# Mutational analysis of a nanobody designed against a Shewanella CBS domain protein

Target, a CBS domain containing protein from Shewanella: MPIIIADIMCTRVVTVEMDDRLTVAKDIFEQANFHHLLVLDEYKLEGVLSERDLLRAISPNLGNGAETSKDLETLQKRIHQVMTRNPVTVAPYVSLDVASRTLLEHNIGCLPVLENGDLVGIVTWKDLLRAYCAHNEVNQSEC

Starting nanobody: EVQLVESGGGLVQAGGSLRLSCVASGISVRYRDMAWYRQPPGNERDWVATIDVREIEYADSVKGRFTVSRDNAKNTLYLQMNSLEPEDTATYYCWDLIYKIWGQGTLVTVSS

Predicted starting complex, target first:
Amino acid sequence: MPIIIADIMCTRVVTVEMDDRLTVAKDIFEQANFHHLLVLDEYKLEGVLSERDLLRAISPNLGNGAETSKDLETLQKRIHQVMTRNPVTVAPYVSLDVASRTLLEHNIGCLPVLENGDLVGIVTWKDLLRAYCAHNEVNQSEC
Amino acid sequence: EVQLVESGGGLVQAGGSLRLSCVASGISVRYRDMAWYRQPPGNERDWVATIDVREIEYADSVKGRFTVSRDNAKNTLYLQMNSLEPEDTATYYCWDLIYKIWGQGTLVTVSS
């Protein structure tokens, strides 16, 4: 049986807004086991913010003894200033193989899943790998 | 414009049944993580049930009595409520997780 992205995608997608401060994203990533946030503006997918993008944009001194007020100000940047725009997406009915090739070809770690322009989920390289490793079933715990 | 519109509420005697509908417009309900919440008079909204592409989860207080279903052709989410109790009296709301949209609600009153 062909596996399609709808079978394995995470529908409990955590989203943020373009004008949210990086503090919001930092707090989410600290409490989550996922590494990508989808960025919306008025129901439209505008970008992807990876945990790596966040870490590159904020001070390495946050949360340690060297922290200053200037370090805290790096959290005041807006998500749209840091996010990857025009993300590559897939439809929910594409195959596991098509989605996997798309990730490899674009050298990216996640794919927002859109149905007719509406965000319905997210799938990551770990989700795809988990699906390939499963012989009997696809486990979808969390994004 | 995306809207969720609930209907099917009303007055029912304890032990009775109702089916609530949530009709979506401007978005397909297919594949989406959606939920039912309820707000008893004078209280906060409580989670009732969630449906996604793979599974449905229920609050303990409604398990075995309530059933969520989805009709993609009618673009509608349903809540079948059986064995209703006075404690189920509330305004029931449909909710979409990703867009964080609430409907306006439909009132269910269960009399003893």

The target site combines hydrophobic residues, including Val13, Leu40, Tyr43, Leu119 and Val120, with acidic Asp7, Glu115 and Asp118 and basic Arg12. All three binding loops of the nanobody (CDR1 to CDR3) reach it. Numbering is sequential along each chain and follows no antibody scheme. All structures and effects on binding are computed predictions, and none is measured. Each trial mutates the baseline, the best binder so far.

## Trial 1: Ser28Tyr

Binder Ser28, in CDR1, grazes target Glu115. The Ser28Tyr variant is predicted to bind less tightly than the baseline and is set aside. The tyrosine rests against target Asn116, while binder Tyr99 loses its packing against target Asp118, suggesting that the added bulk disturbs a more useful contact.

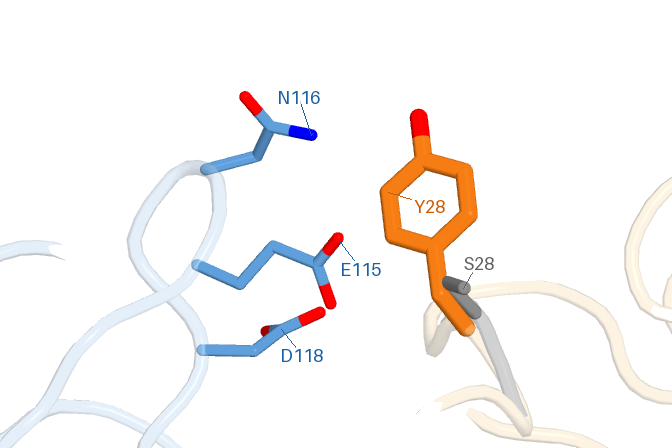
Ser28Tyr with target Glu115, Asn116 and Asp118, showing the old side chain in gray, the new one in orange and target residues in blue. In every panel, a dashed line is a polar contact in that particular model; the text goes by what most predictions agree on, which may be fewer bonds.

## Trial 2: Glu55Arg

Binder Glu55, in CDR2, has no consistent target contact. In the model, Glu55Arg renders the binder stickier, and it enters the baseline. The arginine lies near the like-charged target Arg12, which does not explain the gain. Binder Arg54 picks up contact with target Ile8, and removing an acid may suit the site's net negative charge.

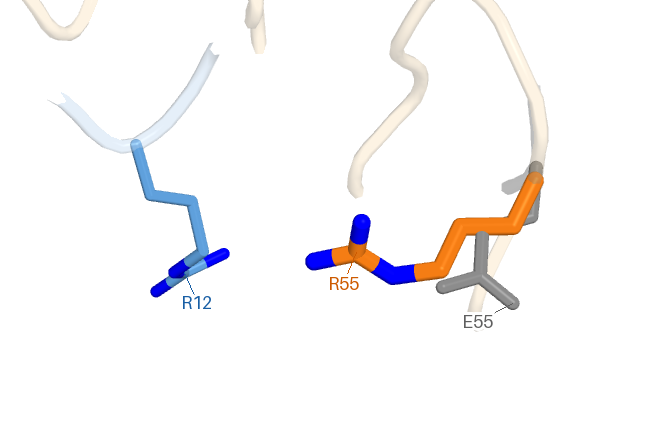
Glu55Arg with target Arg12.

## Trial 3: Gly26Arg + Asp33Gln

In CDR1, Gly26 brushes target Asp118, while binder Asp33 contacts target Thr11 and forms a salt bridge with target Arg12. The pair makes for a better predicted binder, and both mutations are kept. Arg26 forms a salt bridge with target Asp118, and Gln33 retains the threonine contact but gives up the old bridge. The new charge pairing may outweigh the lost one, although neither mutation is tested alone.

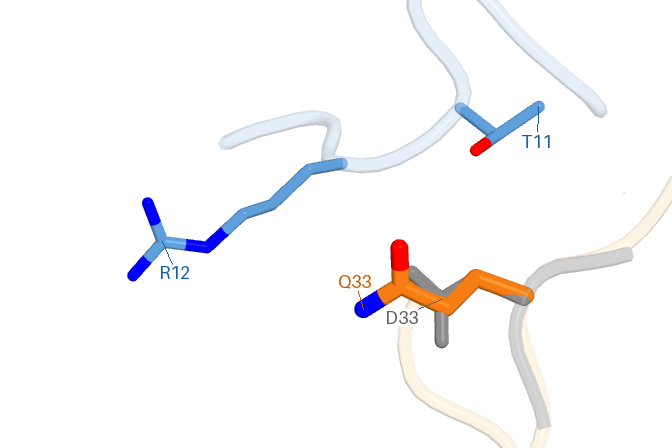
Asp33Gln with target Thr11 and Arg12.

## Trial 4: Arg26Gly + Leu97Asp

Binder Arg26 pairs with target Asp118, and Leu97 in CDR3 lies against target Arg12. The combination greatly hinders predicted binding and is dropped. Gly26 cannot form the salt bridge, and Asp97 only skims target Arg12 and Val13, without pairing with the arginine. Either loss could account for the decline, despite added contacts from binder Arg54.

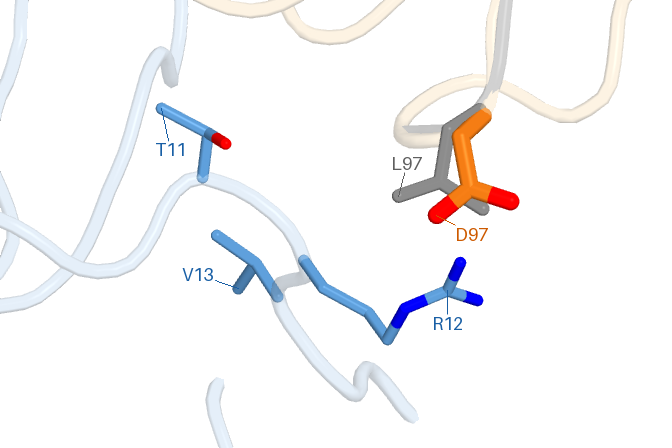
Leu97Asp with target Thr11, Arg12 and Val13.

## Trial 5: Asp52Ser + Arg54Lys

In CDR2, Asp52 touches and hydrogen-bonds to target Thr11, and Arg54 hydrogen-bonds to the backbone of target Asp7. The variant is expected to bind more tightly and becomes the baseline. Lys54 packs against target Asp7 and forms a salt bridge with it. Ser52 scarcely reaches target Thr11, and binder Tyr31 loses contact with target Met9. The gain may reflect the lysine's fit, the removal of another acid, or both.

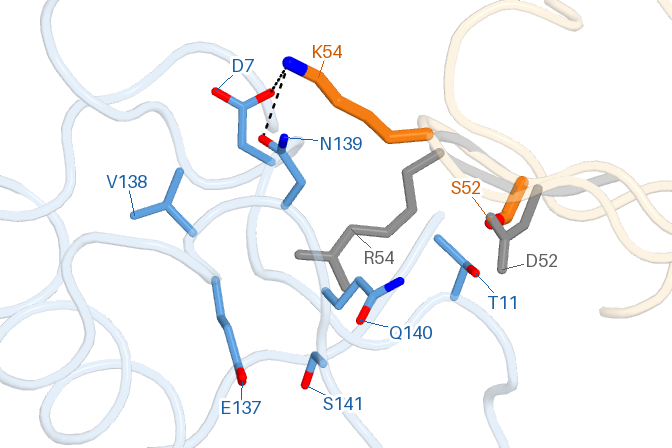
Asp52Ser + Arg54Lys with target Asp7, Thr11 and Glu137 through Ser141.

## Trial 6: Arg26Glu + Tyr31His

In this baseline, Arg26 only brushes target Tyr43 and Asp118, while Tyr31 in CDR1 nestles among target Ala6, Pro92, Glu115 and Val120. The mutations leave the modelled binder far less sticky and are discarded. The variant cannot be placed reliably, so its contacts are unknown. Glutamate may repel target Asp118, and the smaller, more polar histidine may fill the tyrosine's largely hydrophobic patch poorly.

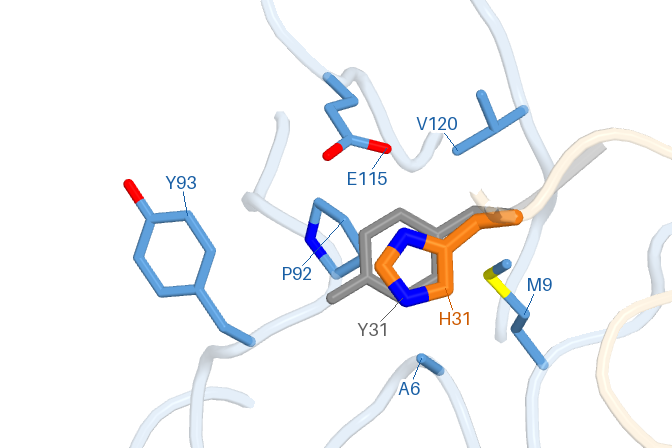
Tyr31His with target Ala6, Met9, Pro92, Tyr93, Glu115 and Val120.

## Trial 7: Tyr99His

Tyr99, in CDR3, packs against target Leu40, Tyr43 and Asp118, and hydrogen-bonds to that aspartate and to the backbone of target Tyr43. Tyr99His makes for a worse predicted binder and is not kept. Histidine retains the packing on target Tyr43 and the bond to target Asp118 but loses the rest. New contacts from binder Ile27, Ser28 and Arg32 apparently cannot replace the reach of the larger side chain.

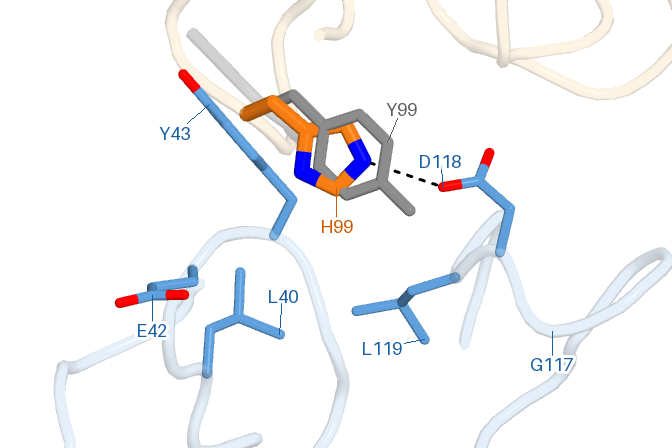
Tyr99His with target Leu40, Tyr43, Asp118 and their neighbors.

## Trial 8: Arg26Leu + Arg55Lys

Binder Arg26 lightly touches target Tyr43 and Asp118, and binder Arg55 just reaches target Gln140. This pair severely hinders computed binding, so the baseline stands. No dependable arrangement of the complex emerges. Leucine removes a positive charge near an acid whereas lysine conserves one, making position 26 the likelier, though unproven, cause.

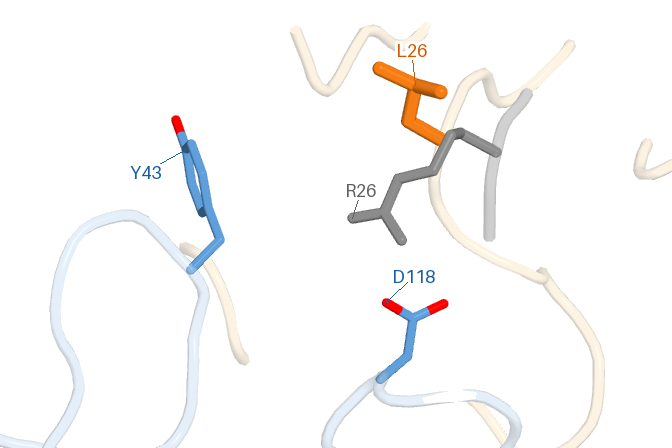
Arg26Leu with target Tyr43 and Asp118.

## Trial 9: Tyr99Val

Binder Tyr99 spans target Leu40, Tyr43 and Asp118 through packing and hydrogen bonds. The valine variant is predicted to bind much less tightly and is set aside. Only the packing against target Tyr43 survives. Valine is short and its side chain cannot hydrogen-bond, which probably explains why it fares worse than histidine.

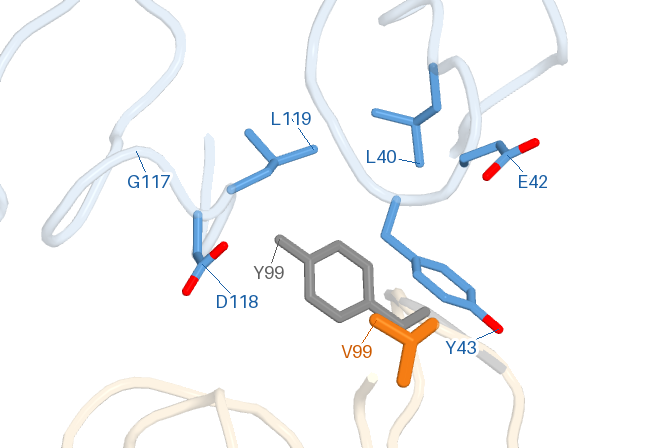
Tyr99Val with target Leu40, Tyr43, Asp118 and their neighbors.

## Trial 10: Val53Ile + Tyr99Asn

Val53, in CDR2, rests on target Ala6, while binder Tyr99 engages target Leu40, Tyr43 and Asp118. Together the mutations render the binder far less sticky in the model, and neither is retained. Its position on the target is too uncertain to assign contacts. Losing the tyrosine is a plausible cause, given the other replacements there, but the bulkier isoleucine may contribute.

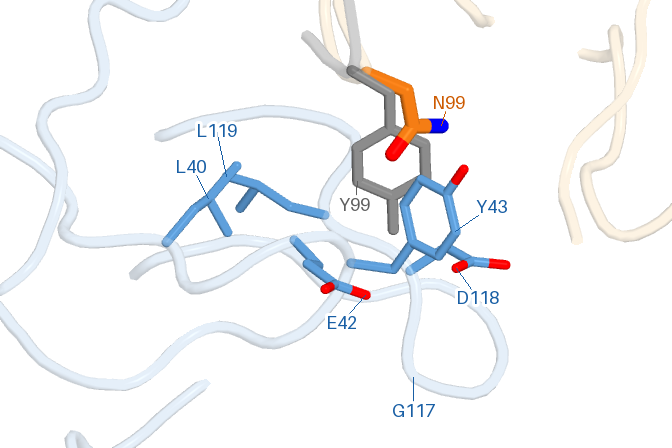
Tyr99Asn, with the variant laid onto the earlier design's pose, beside target Leu40, Tyr43 and Asp118.

## Trial 11: Arg26Lys + Lys54Gln

Binder Arg26 skims target Tyr43 and Asp118, and binder Lys54 forms a salt bridge with target Asp7. The pair makes for an essentially unchanged binder by prediction, and the baseline stays. Lys26 keeps a positive charge near target Asp118. Gln54 still packs against target Asp7 and hydrogen-bonds to the backbone of target Ala6, Asp7 and Met9, which may offset the lost bridge.

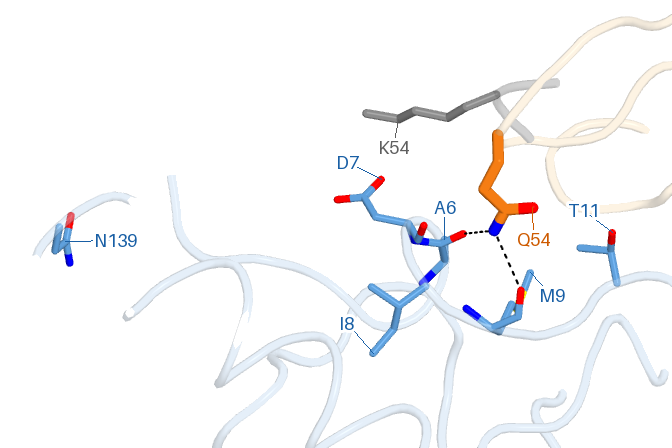
Lys54Gln in the double variant, with target Ala6, Asp7 and Met9.

## Trial 12: Lys54Gln

Binder Lys54, the partner of target Asp7, is now mutated alone. Lys54Gln is roughly neutral for predicted binding and is not adopted. Glutamine makes the same backbone hydrogen bonds as before, so the salt bridge appears replaceable. Comparison with trial 11 suggests that Arg26Lys is also close to neutral.

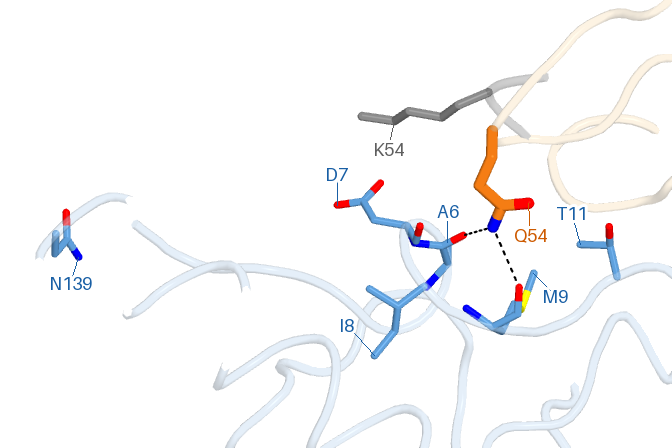
Lys54Gln alone, with target Ala6, Asp7 and Met9.

## Trial 13: Ser52Arg + Leu97Ile

Binder Ser52 makes glancing contact with target Thr11, and binder Leu97 leans on target Arg12. The variant is expected to bind far less tightly and is dropped. Arg52 hydrogen-bonds to target Thr11, and binder Tyr99 gains a bond to the backbone of target Leu119. Ile97, however, leaves target Arg12 and only grazes the threonine. Isoleucine's branching near the backbone or arginine's bulk may spoil the fit.

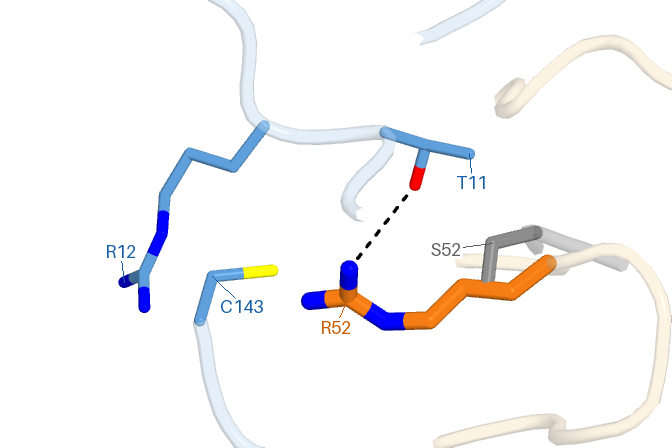
Ser52Arg with target Thr11, Arg12 and Cys143.

## Trial 14: Arg32Gln

Arg32, in CDR1, hydrogen-bonds to the backbone of target Leu119. Arg32Gln renders the modelled binder much less sticky and is discarded. Glutamine keeps that bond and adds contact with target Val120. Yet despite other gains, binder Leu97 loses target Arg12, and binder Tyr99 loses its hydrogen bonds to target Tyr43 and Asp118. The arginine may therefore help position CDR3, besides supplying charge near an acidic surface.

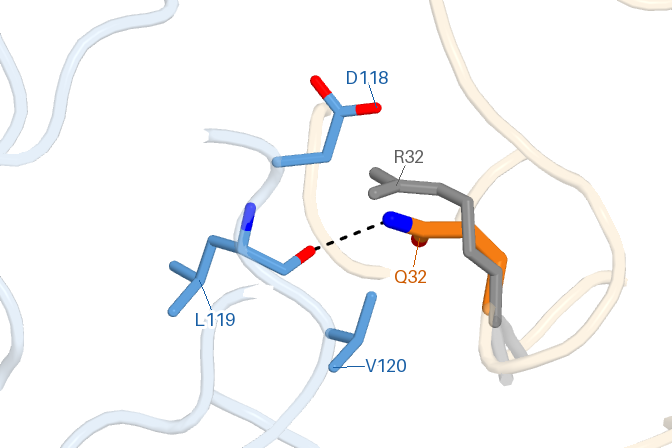
Arg32Gln with target Asp118, Leu119 and Val120.

## Trial 15: Arg26Gly + Lys54Arg

Binder Arg26, which brushes target Tyr43 and Asp118, and binder Lys54, which pairs with target Asp7, both revert to their starting residues. This makes for a far worse predicted binder, and the baseline holds. Gly26 hardly meets target Asp118, and Arg54 touches target Asp7 without a salt bridge. Poorer charge matching is a possible cause, but the two effects are not separated.

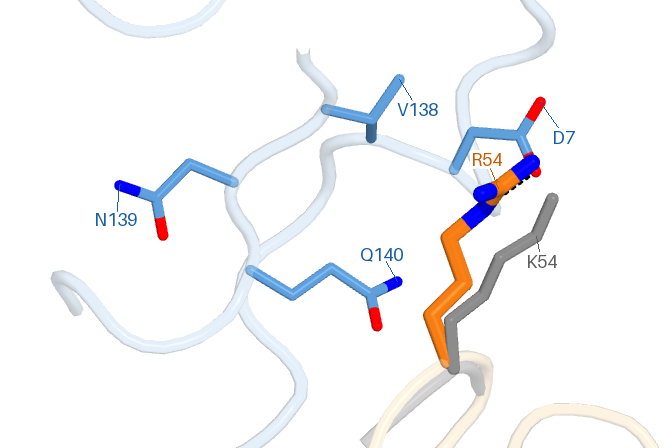
Lys54Arg with target Asp7, Val138, Asn139 and Gln140.

## Trial 16: Ile27Asn + Ser52Asn

Ile27 in CDR1 and Ser52 in CDR2 lightly touch target Asp118 and Thr11, respectively. The mutations strongly hinder predicted binding and are not kept. Both asparagines pack against those partners, and Asn27 adds a hydrogen bond. However, binder Arg32 loses its backbone bond, Lys54 its salt bridge and Leu97 its packing, suggesting that the local gains shift the loops out of place.

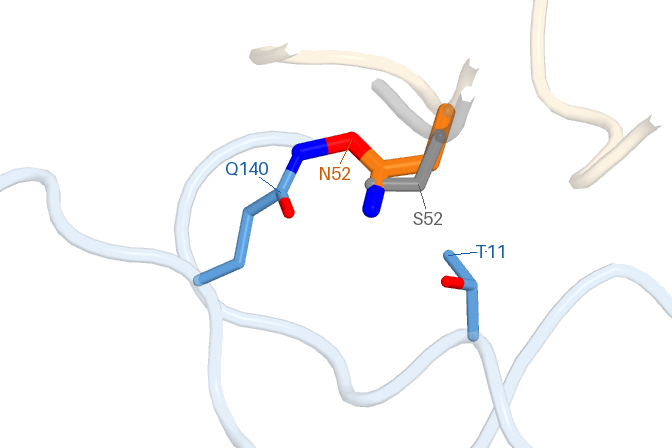
Ser52Asn with target Thr11 and Gln140.

## The best design

The best design is the variant from trial 5, carrying Gly26Arg + Asp33Gln + Asp52Ser + Arg54Lys + Glu55Arg. It is predicted to bind far better than the starting nanobody, and its interface is modelled with confidence.

Final sequence: EVQLVESGGGLVQAGGSLRLSCVASRISVRYRQMAWYRQPPGNERDWVATISVKRIEYADSVKGRFTVSRDNAKNTLYLQMNSLEPEDTATYYCWDLIYKIWGQGTLVTVSS

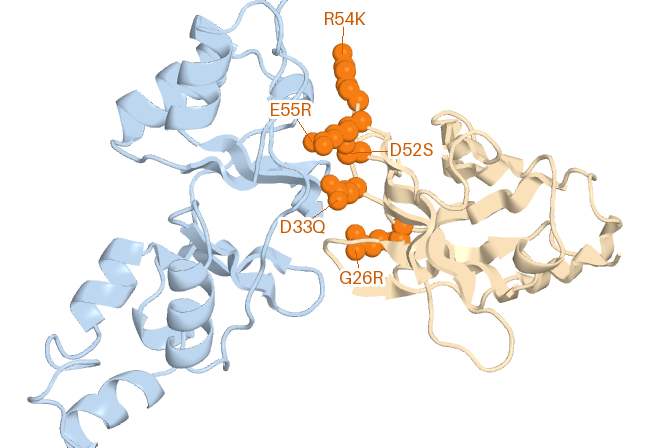
The final complex, with the target in pale blue, the binder in pale orange and side chains that differ from the start as orange spheres.

## What this target wants from a binder

The predictions favor an aromatic and aliphatic core. Binder Tyr99 combines packing and hydrogen bonding at target Leu40, Tyr43 and Asp118, and binder Arg32 appears to support it. Single mutations back both choices. Binder Tyr31 covers the patch around target Pro92 and Val120, and binder Leu97 meets target Arg12, although each is changed only alongside another residue. Binder Ile98 and Ile101 add hydrophobic contacts that remain untested.

Around this core, the predictions favor fewer acids on the binder: glutamine at 33, serine at 52 and arginine at 55, with only the last tested alone. Position 26 appears best as arginine or lysine near target Asp118, and position 54 accepts lysine or glutamine against target Asp7.

They disfavor smaller residues at 99, glutamine at 32, and every tested pair that removes the positive charge at 26, replaces Leu97 or enlarges Ser52. An added contact is a poor predicted trade when it costs established contacts elsewhere in the interface.